# Tracing mutations in a minibinder for holo-[acyl-carrier-protein] synthase

The target was holo-[acyl-carrier-protein] synthase from *Exiguobacterium* sp., an enzyme that attaches phosphopantetheine to acyl carrier protein.

Target sequence: MIVGIGVDIVELDRMARSMKQPRFLKRLLTDAEYELSQQYPLPRQIEFVSGRFAAKEAYAKAIGTGIAHGLSWRHIEILPDETGRPVMTAPFVGKIHVSISHSQTYAIAQVILEEEGHHVSS

Starting 90-residue minibinder: MEKRFSAEEAREIFEEAGLSGMDLQEALHYAFDPDPDFASIFDEKTARALISGDSSGVDPDVVEFILGNALRTPERKEAFKRLLTERLAQ

The predicted pose of the binder on its target:
């Protein structure tokens, strides 16, 4: 059963501005995400970071509890699986679906929260 | 500290100052970060630092991100400082 949906869109130029601040990436990214981001040249870093920001904000919208209930950007982690697809780990009991897309100007992410329960899904 | 803004109060102030979208999202995350490495609350000390632009005694990244990244423009900064000053006087 789907219990939450969120979407967020981020301008790449706006993200590039935030990335100029010395500790922005450390506040946004988990250690694993940070290490991955450092492997890219700057234009790809901006796309990567923008996608993670959009995904984390989409999660916050989907969960509905937001900042007032102790949610930090670093509580949410998105890393690629063996096929390169993004996989989100976050404070939610159930399935988390995430998709991220980019243009030259924007990154967009969608998050769907699905409770497992009363149907056979094995 | 005597005054501590809730997330709801802070959202109202930021929105009235003209923030929306990513600007609003960033401002709220900088002001209310529960991560122990970056812990922040929107208390009176932080509010006065945002009004003055002087980060003595608060995390300078919080002041710089909110004033520099989120608010950015002189119009937003002036509106924010006025609104925040009014709320502290209450």
């Amino acid at each position: 059963m789907i219990v939450g949906i969120g979407v967020d869109i981020v301008e790449l130029d706006r993200m590039a501005r935030s990335m100029k601040q010395p500790r922005f990436l450390k506040r946004l990214l988990t250690d694993a995400e940070y290490e991955l981001s450092q492997q890219y040249p700057l234009p790809r870093q901006i796309e990567f970071v923008s996608g993670r920001f959009a995904a984390k904000e989409a999660y916050a919208k989907a969960i509905g509890t937001g900042i007032a209930h102790g949610l930090s950007w670093r509580h949410i982690e998105i890393l690629p699986d063996e096929t390169g697809r993004p996989v989100m780990t976050a404070p939610f009991v159930g399935k988390i679906h995430v998709s991220i897309s980019h243009s030259q100007t924007y990154a967009i992410a969608q998050v769907i929260l699905e409770e497992e329960g009363h149907h056979v899904s094995s | 500290m005597e005054k501590r803004f809730s997330a709801e109060e802070a959202r109202e102030i930021f929105e009235e100052a003209g923030l929306s979208g990513m600007d609003l999202q960033e401002a709220l995350h900088y002001a209310f970060d529960p991560d122990p490495d970056f812990a922040s609350i929107f208390d009176e000390k932080t509010a006065r630092a945002l009004i003055s632009g002087d980060s003595s005694g608060v995390d300078p990244d919080v002041v710089e991100f909110i004033l520099g990244n989120a608010l950015r423009t002189p119009e937003r900064k002036e509106a924010f400082k006025r609104l925040l000053t009014e709320r502290l006087a209450q």

The target's site combined a hydrophobic surface (M15, F24, F53, I67, W73), an acidic pair (D8, E57) and a basic rim (R14, R17, R23, R27, R74). The binder laid helix 2 across it, supported by helix 4 and nearby loops.

All structures and binding effects here were inferred by computation, not observed experimentally. Each step mutated the parent sequence, the best design so far, and only improvements were carried forward.

## 1. R72W

Binder loop residue R72 rested against target R17, near the like charges of both R14 and R17. With R72W, the binder was predicted to rank below the parent sequence. Tryptophan found no stable partner, and binder contacts with target F53, I67 and A68 were lost, perhaps outweighing any relief from repulsion.

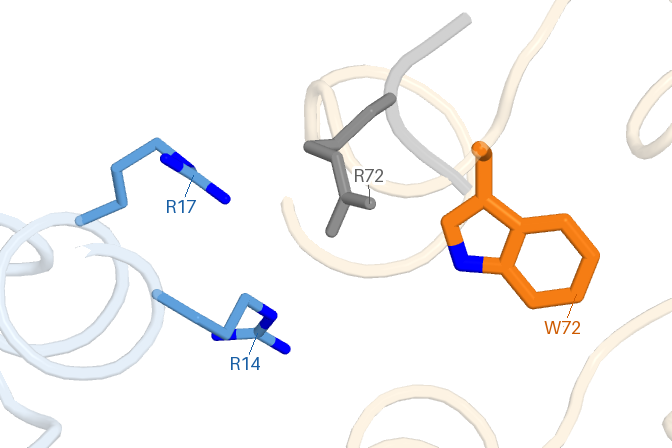
R72W beside target R14 and R17, with the old side chain gray, the new one orange and target residues blue. In every panel, a dashed line is a polar contact in that particular model; the text counts only contacts that most of the models share.

## 2. H29I

On binder helix 2, H29 hydrogen-bonded to target E57 and W73 and lay against I67 and W73. The H29I variant was dropped, with far worse predicted binding. No reliable bound arrangement emerged, suggesting that a branched hydrocarbon could not replace histidine's polar interactions.

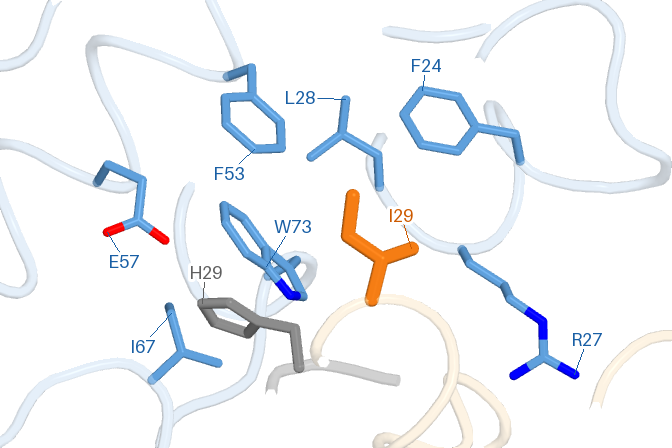
H29I with target F53, E57, I67 and W73.

## 3. L28P

The binder's L28, also on helix 2, leaned on target I67. L28P greatly weakened modelled binding. The binder could not be placed with confidence, probably because proline, lacking a backbone amide hydrogen, disturbed the main interface helix.

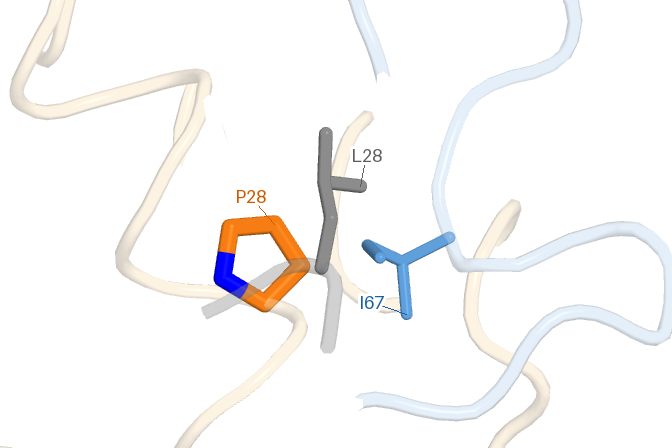
L28P beside target I67.

## 4. H29R

This mutation returned to the binder histidine that hydrogen-bonded to target E57 and W73. H29R was computed to enhance affinity and entered the parent sequence. Arginine formed a salt bridge with target E57 while still packing against I67 and W73. Its charged tip and long aliphatic stem plausibly suited an acid bordered by hydrophobic residues.

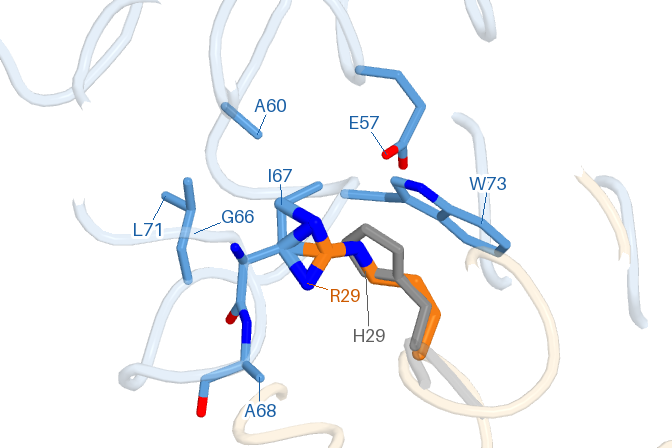
H29R with target E57, I67, L71 and W73.

## 5. Q25E

Binder Q25, on helix 2, hydrogen-bonded to target D8 and touched F53 and E57. The binder bearing Q25E was expected to engage less tightly than the parent sequence. Glutamate gained a salt bridge to target K61 but lost the hydrogen bond and sat near the negative D8 and E57. Repulsion probably outweighed the new pairing.

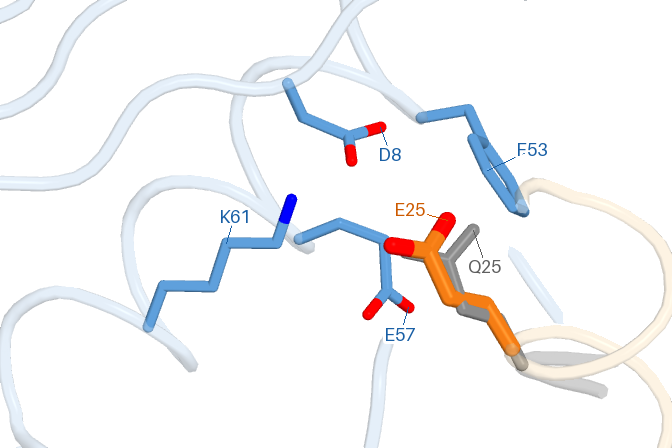
Q25E with target D8, F53, E57 and K61.

## 6. V62F

On binder helix 4, V62 only grazed target R27. With V62F, predicted binding fell below that of the parent sequence. The ring made no lasting target contact, and binder D59 lost its salt bridge to target R23, so the added bulk may have shifted the neighboring loop.

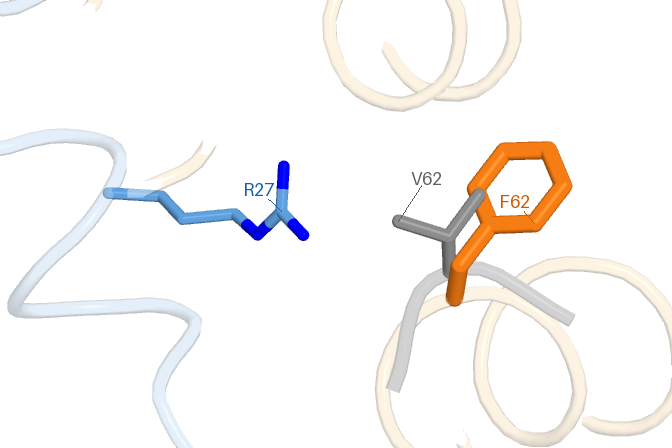
V62F beside target R27.

## 7. D23L/R29S/D33K

Binder D23 and R29 on helix 2, and D33 in the following loop, formed salt bridges with target R14, E57 and R27, respectively. The D23L/R29S/D33K variant was predicted to bind far worse and was discarded. It yielded no dependable complex. Removing complementary charges was the likely cause, though no single mutation could be blamed.

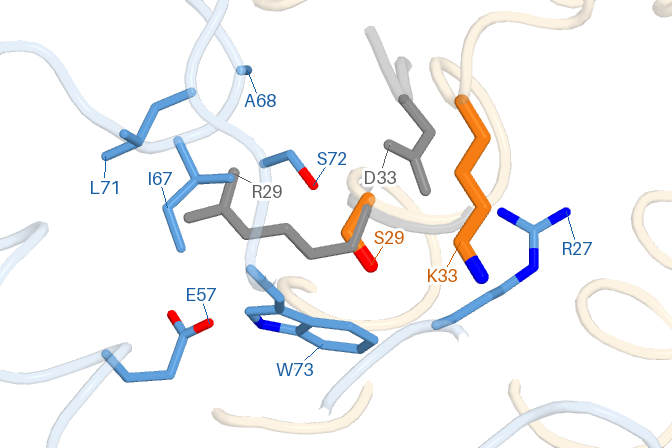
R29S and D33K, overlaid on the parent's pose, with target R27, E57, S72 and W73.

## 8. K3R/E26M/A31L/F38E

Binder E26, on helix 2, paired with target R14, hydrogen-bonded to S18 and touched F53 and W73. Binder loop residue F38 lay against target R23, K26, R27 and R74, while the binder's K3 and A31 had no regular target partners. Together, K3R/E26M/A31L/F38E weakened computed binding.

Methionine packed against target M15, S18, F24 and F53, but the new glutamate merely brushed R23, and the other two positions stayed out of contact. Losing the F38 ring may have hurt, as may the broken salt bridge between binder D33 and target R27.

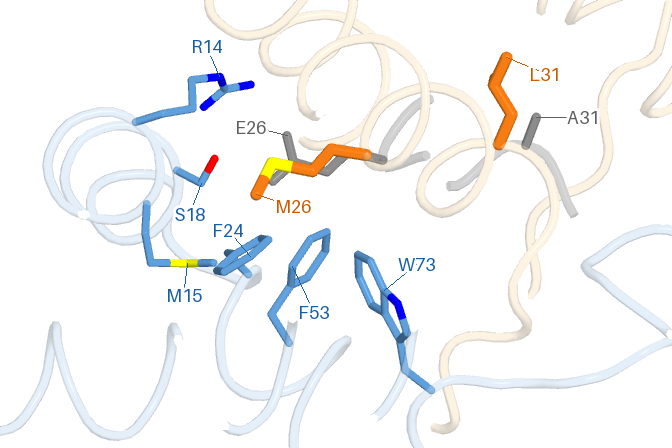
E26M and A31L with target M15, S18, F24 and F53.

## 9. E26D

This mutation shortened binder E26, which reached target R14, S18, F53 and W73, by one methylene. E26D was predicted to reduce affinity sharply. Aspartate kept target R14 and F53 but lost S18 and W73, and binder Q25 lost its hold on target D8 and F53. Charge alone appeared insufficient without the reach to fill this space.

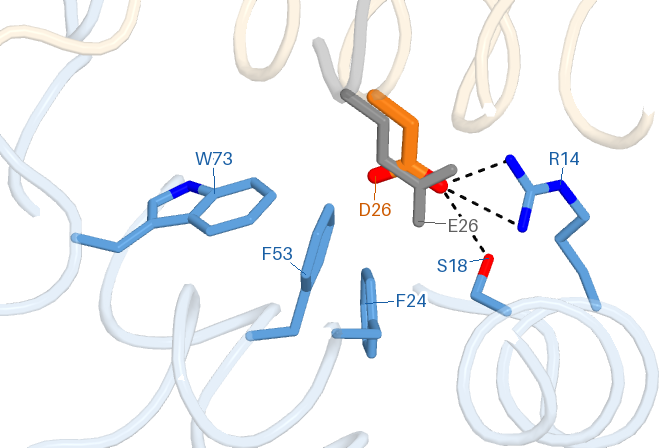
E26D with target R14, S18, F53 and W73.

## 10. R29E/F38D/N69R

Binder R29 paired with target E57, binder F38 covered the basic rim, and N69 on binder helix 4 hydrogen-bonded to target S18. The binder bearing R29E/F38D/N69R was modelled as engaging far less tightly than the parent sequence. Its placement was uncertain, but an acid facing target E57 and the loss of the aromatic ring were plausible contributors.

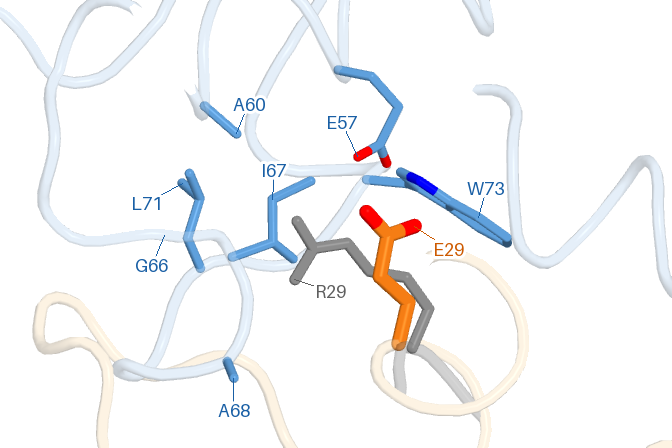
R29E, superimposed on the parent's pose, with target E57, I67 and W73.

## 11. E26W

Here tryptophan replaced the binder glutamate that bonded to target R14 and S18. With E26W, the design ranked below the parent sequence in predicted binding. The indole spread over target R14, M15, S18, F24, F53 and W73, but the polar bonds disappeared, and binder M22 and Q25 both lost contacts. So large a ring probably crowded its neighbors.

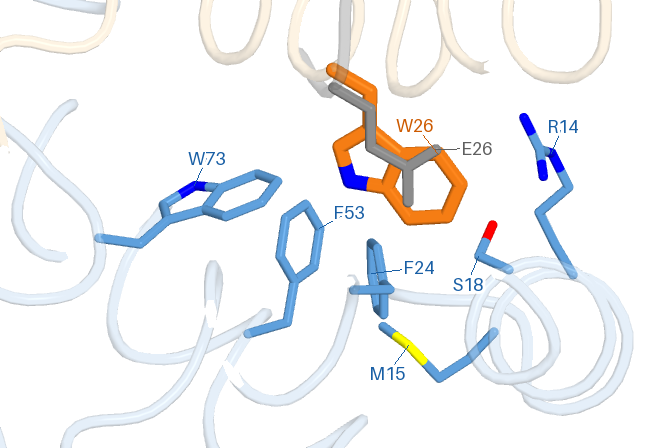
E26W with target R14, M15, S18, F24, F53 and W73.

## 12. D23E/E26N/Y30M/F65M

Binder D23 and E26 both paired with target R14. On binder helix 2, Y30 touched target F24, R27 and W73, and on helix 4, F65 touched target Q21 and F24. The D23E/E26N/Y30M/F65M variant was set aside, with far poorer computed binding. No convincing binding mode remained. Shortening residue 26 and removing both rings may have stripped the packing around target F24, although the effects could not be separated.

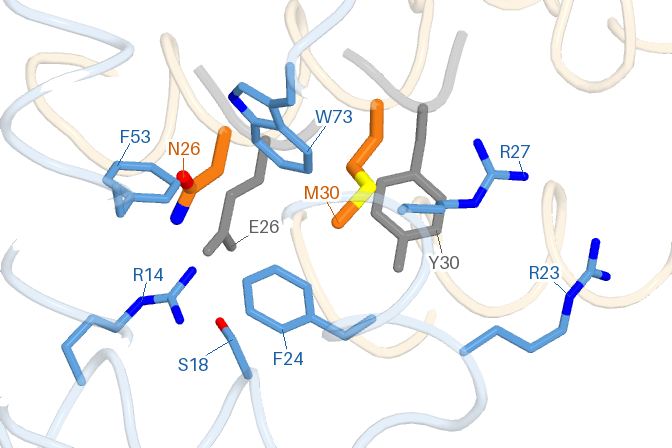
E26N and Y30M, placed on the parent's pose, with target R14, F24, R27 and W73.

## 13. M22F/R29E/Y30F

Along binder helix 2, M22 nestled against target V10, R14, M15 and F53. Binder R29 paired with target E57, and binder Y30 covered target F24, R27 and W73. M22F/R29E/Y30F severely weakened predicted binding.

Binder F22 touched target K61 instead, while binder F30 preserved tyrosine's packing. Binder E29 still met target I67 and W73 but faced the like charge of E57. That repulsion and the displaced residue 22 seemed the likeliest causes.

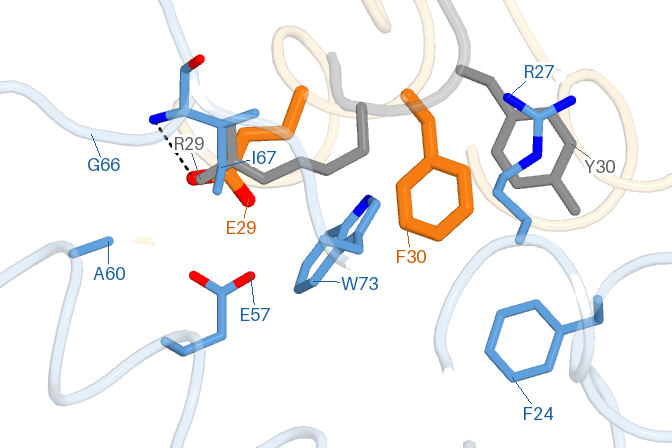
R29E and Y30F with target F24, R27, E57, I67 and W73.

## 14. A7P/E64R/E78A

A7 on binder helix 1 touched target A68, whereas binder E64 (helix 4) and E78 (helix 5) had no persistent target contacts. A7P/E64R/E78A was predicted to enhance affinity, and all three mutations joined the parent sequence.

Proline settled against target I67, arginine skimmed target Q21 and P22, and alanine remained out of contact. Binder Y30 and F38 gained backbone hydrogen bonds with target R27. A small repositioning may have helped, but the contacts did not show which mutation mattered.

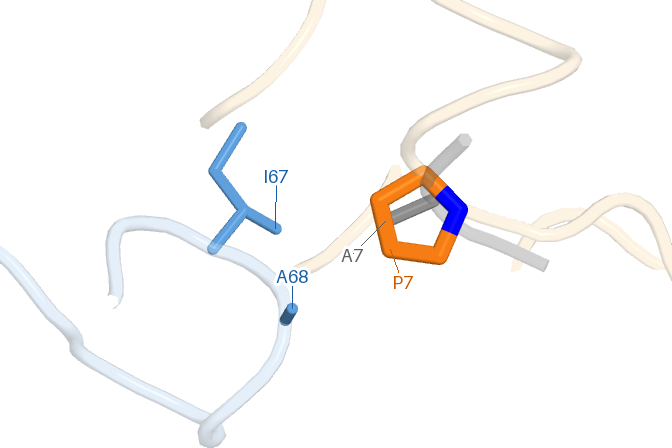
A7P beside target I67 and A68.

## 15. D37E

Binder loop residue D37 made only glancing contact with target R23 and R74. The binder bearing D37E was expected to engage about as tightly as the parent sequence, which stayed unchanged. Glutamate formed a salt bridge with target R74, but such peripheral pairs compete with water, which may explain the absence of a gain.

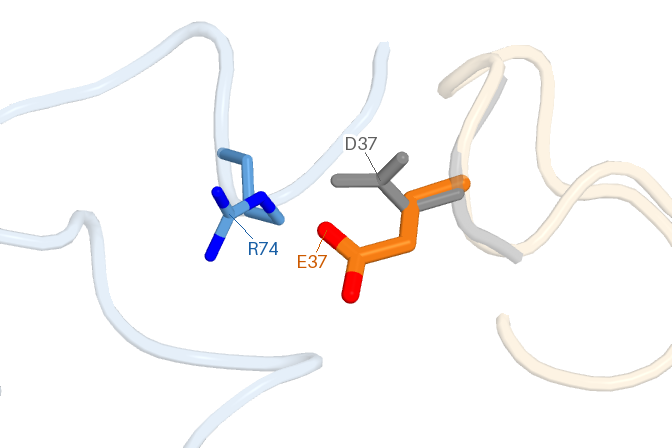
D37E beside target R74.

## 16. E26M/D33N/D37E/I41T

Binder E26 bonded to target R14 and S18, and binder D33 to target R27 and S72. Farther along the binder, D37 lightly touched the rim, and loop residue I41 had no consistent partner. With E26M/D33N/D37E/I41T, the binder was predicted to outrank the parent sequence and replaced it.

Methionine fitted against target S18, F24, F53 and W73. Binder N33 and E37 made only faint contacts and T41 none, while binder D59 gained a salt bridge to target R27. Flexible hydrophobic packing may have compensated for the lost polar bonds. However, E26M was never tested alone and also appeared in the discarded variant of step 8, so its contribution remained uncertain.

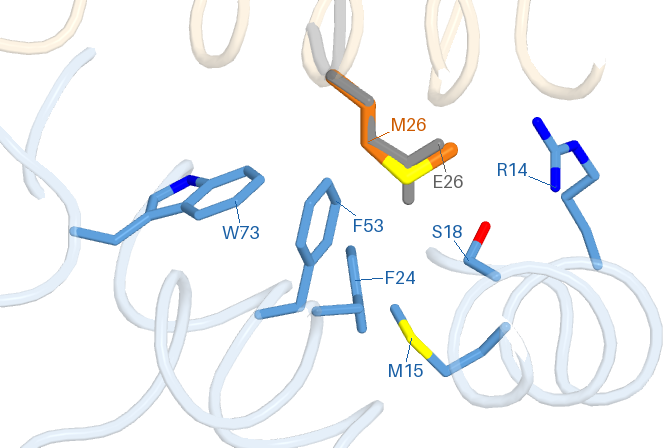
E26M with target S18, F24, F53 and W73.

## 17. Y30N

The ring of binder Y30 lay against target F24, R27 and W73. The Y30N variant was rejected, its modelled binding far worse. Asparagine scarcely reached target R27 and W73, and binder F38 and D59 lost contacts with target R23. A small amide apparently could not replace the broad aromatic surface.

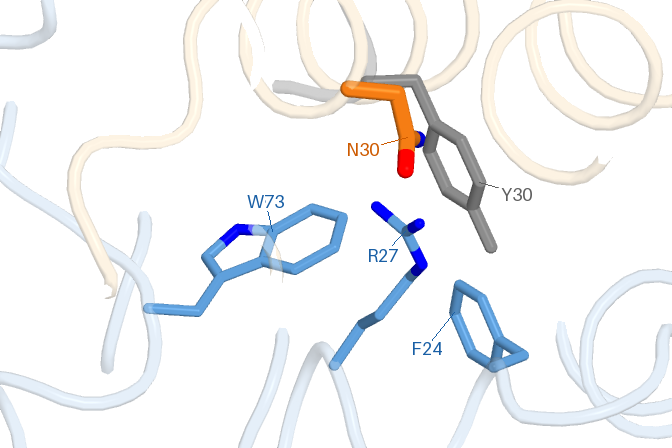
Y30N with target F24, R27 and W73.

## 18. R29Q/D35I/D61R

Binder R29 paired with target E57 and hydrogen-bonded to the backbone of target L71. Binder D35 (loop) and D61 (helix 4) paired with target R74 and R23, respectively. R29Q/D35I/D61R drastically weakened expected binding. No trustworthy complex was obtained, possibly because the mutations together removed these salt bridges and brought a positive charge to the basic rim.

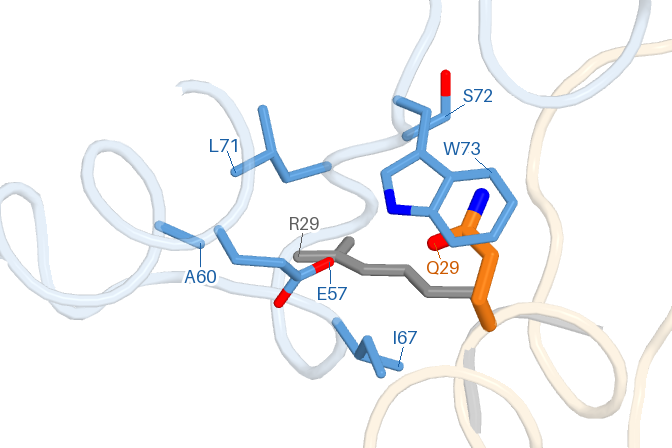
R29Q, overlaid on the parent's pose, with target E57, I67, L71 and W73.

## The resulting design

The best design came from step 16 and was predicted to bind far better than the start. It carried A7P/E26M/H29R/D33N/D37E/I41T/E64R/E78A, accumulated in steps 4, 14 and 16, and its interface was modelled with confidence.

Final sequence: MEKRFSPEEAREIFEEAGLSGMDLQMALRYAFNPDPEFASTFDEKTARALISGDSSGVDPDVVRFILGNALRTPERKAAFKRLLTERLAQ

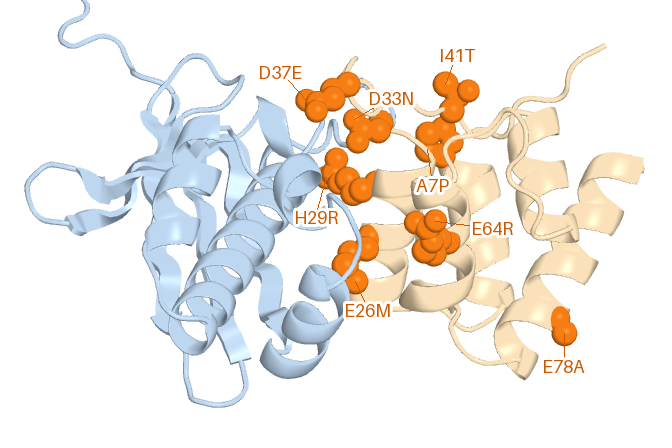
The final complex, with the target pale blue, the binder pale orange and side chains that differ from the start as orange spheres.

## What this target wants from a binder

The predictions favored an interface carried by binder helix 2. Arginine suited position 29, pairing with target E57 while packing against I67 and W73. Position 25 preferred a neutral amide beside target D8, and position 30 an aromatic ring against target F24, R27 and W73. Position 26 accommodated the long, flexible glutamate or methionine, whereas shorter aspartate and bulkier tryptophan fared worse. Binder M22 and L28 supplied further hydrophobic packing.

Around that helix, the favored design kept binder acids D23, D35, D59 and D61 facing target arginines, with the binder's F38 ring on the rim and its F65 ring against target F24. The evidence for these was less direct, since none was mutated alone.

The predictions argued against proline within helix 2, acids facing target D8 and E57, a small polar residue at position 30, large rings at positions 62 and 72, and removing several salt bridges at once. They also gave little reason to value a new contact for its own sake, especially when neighboring residues lost theirs.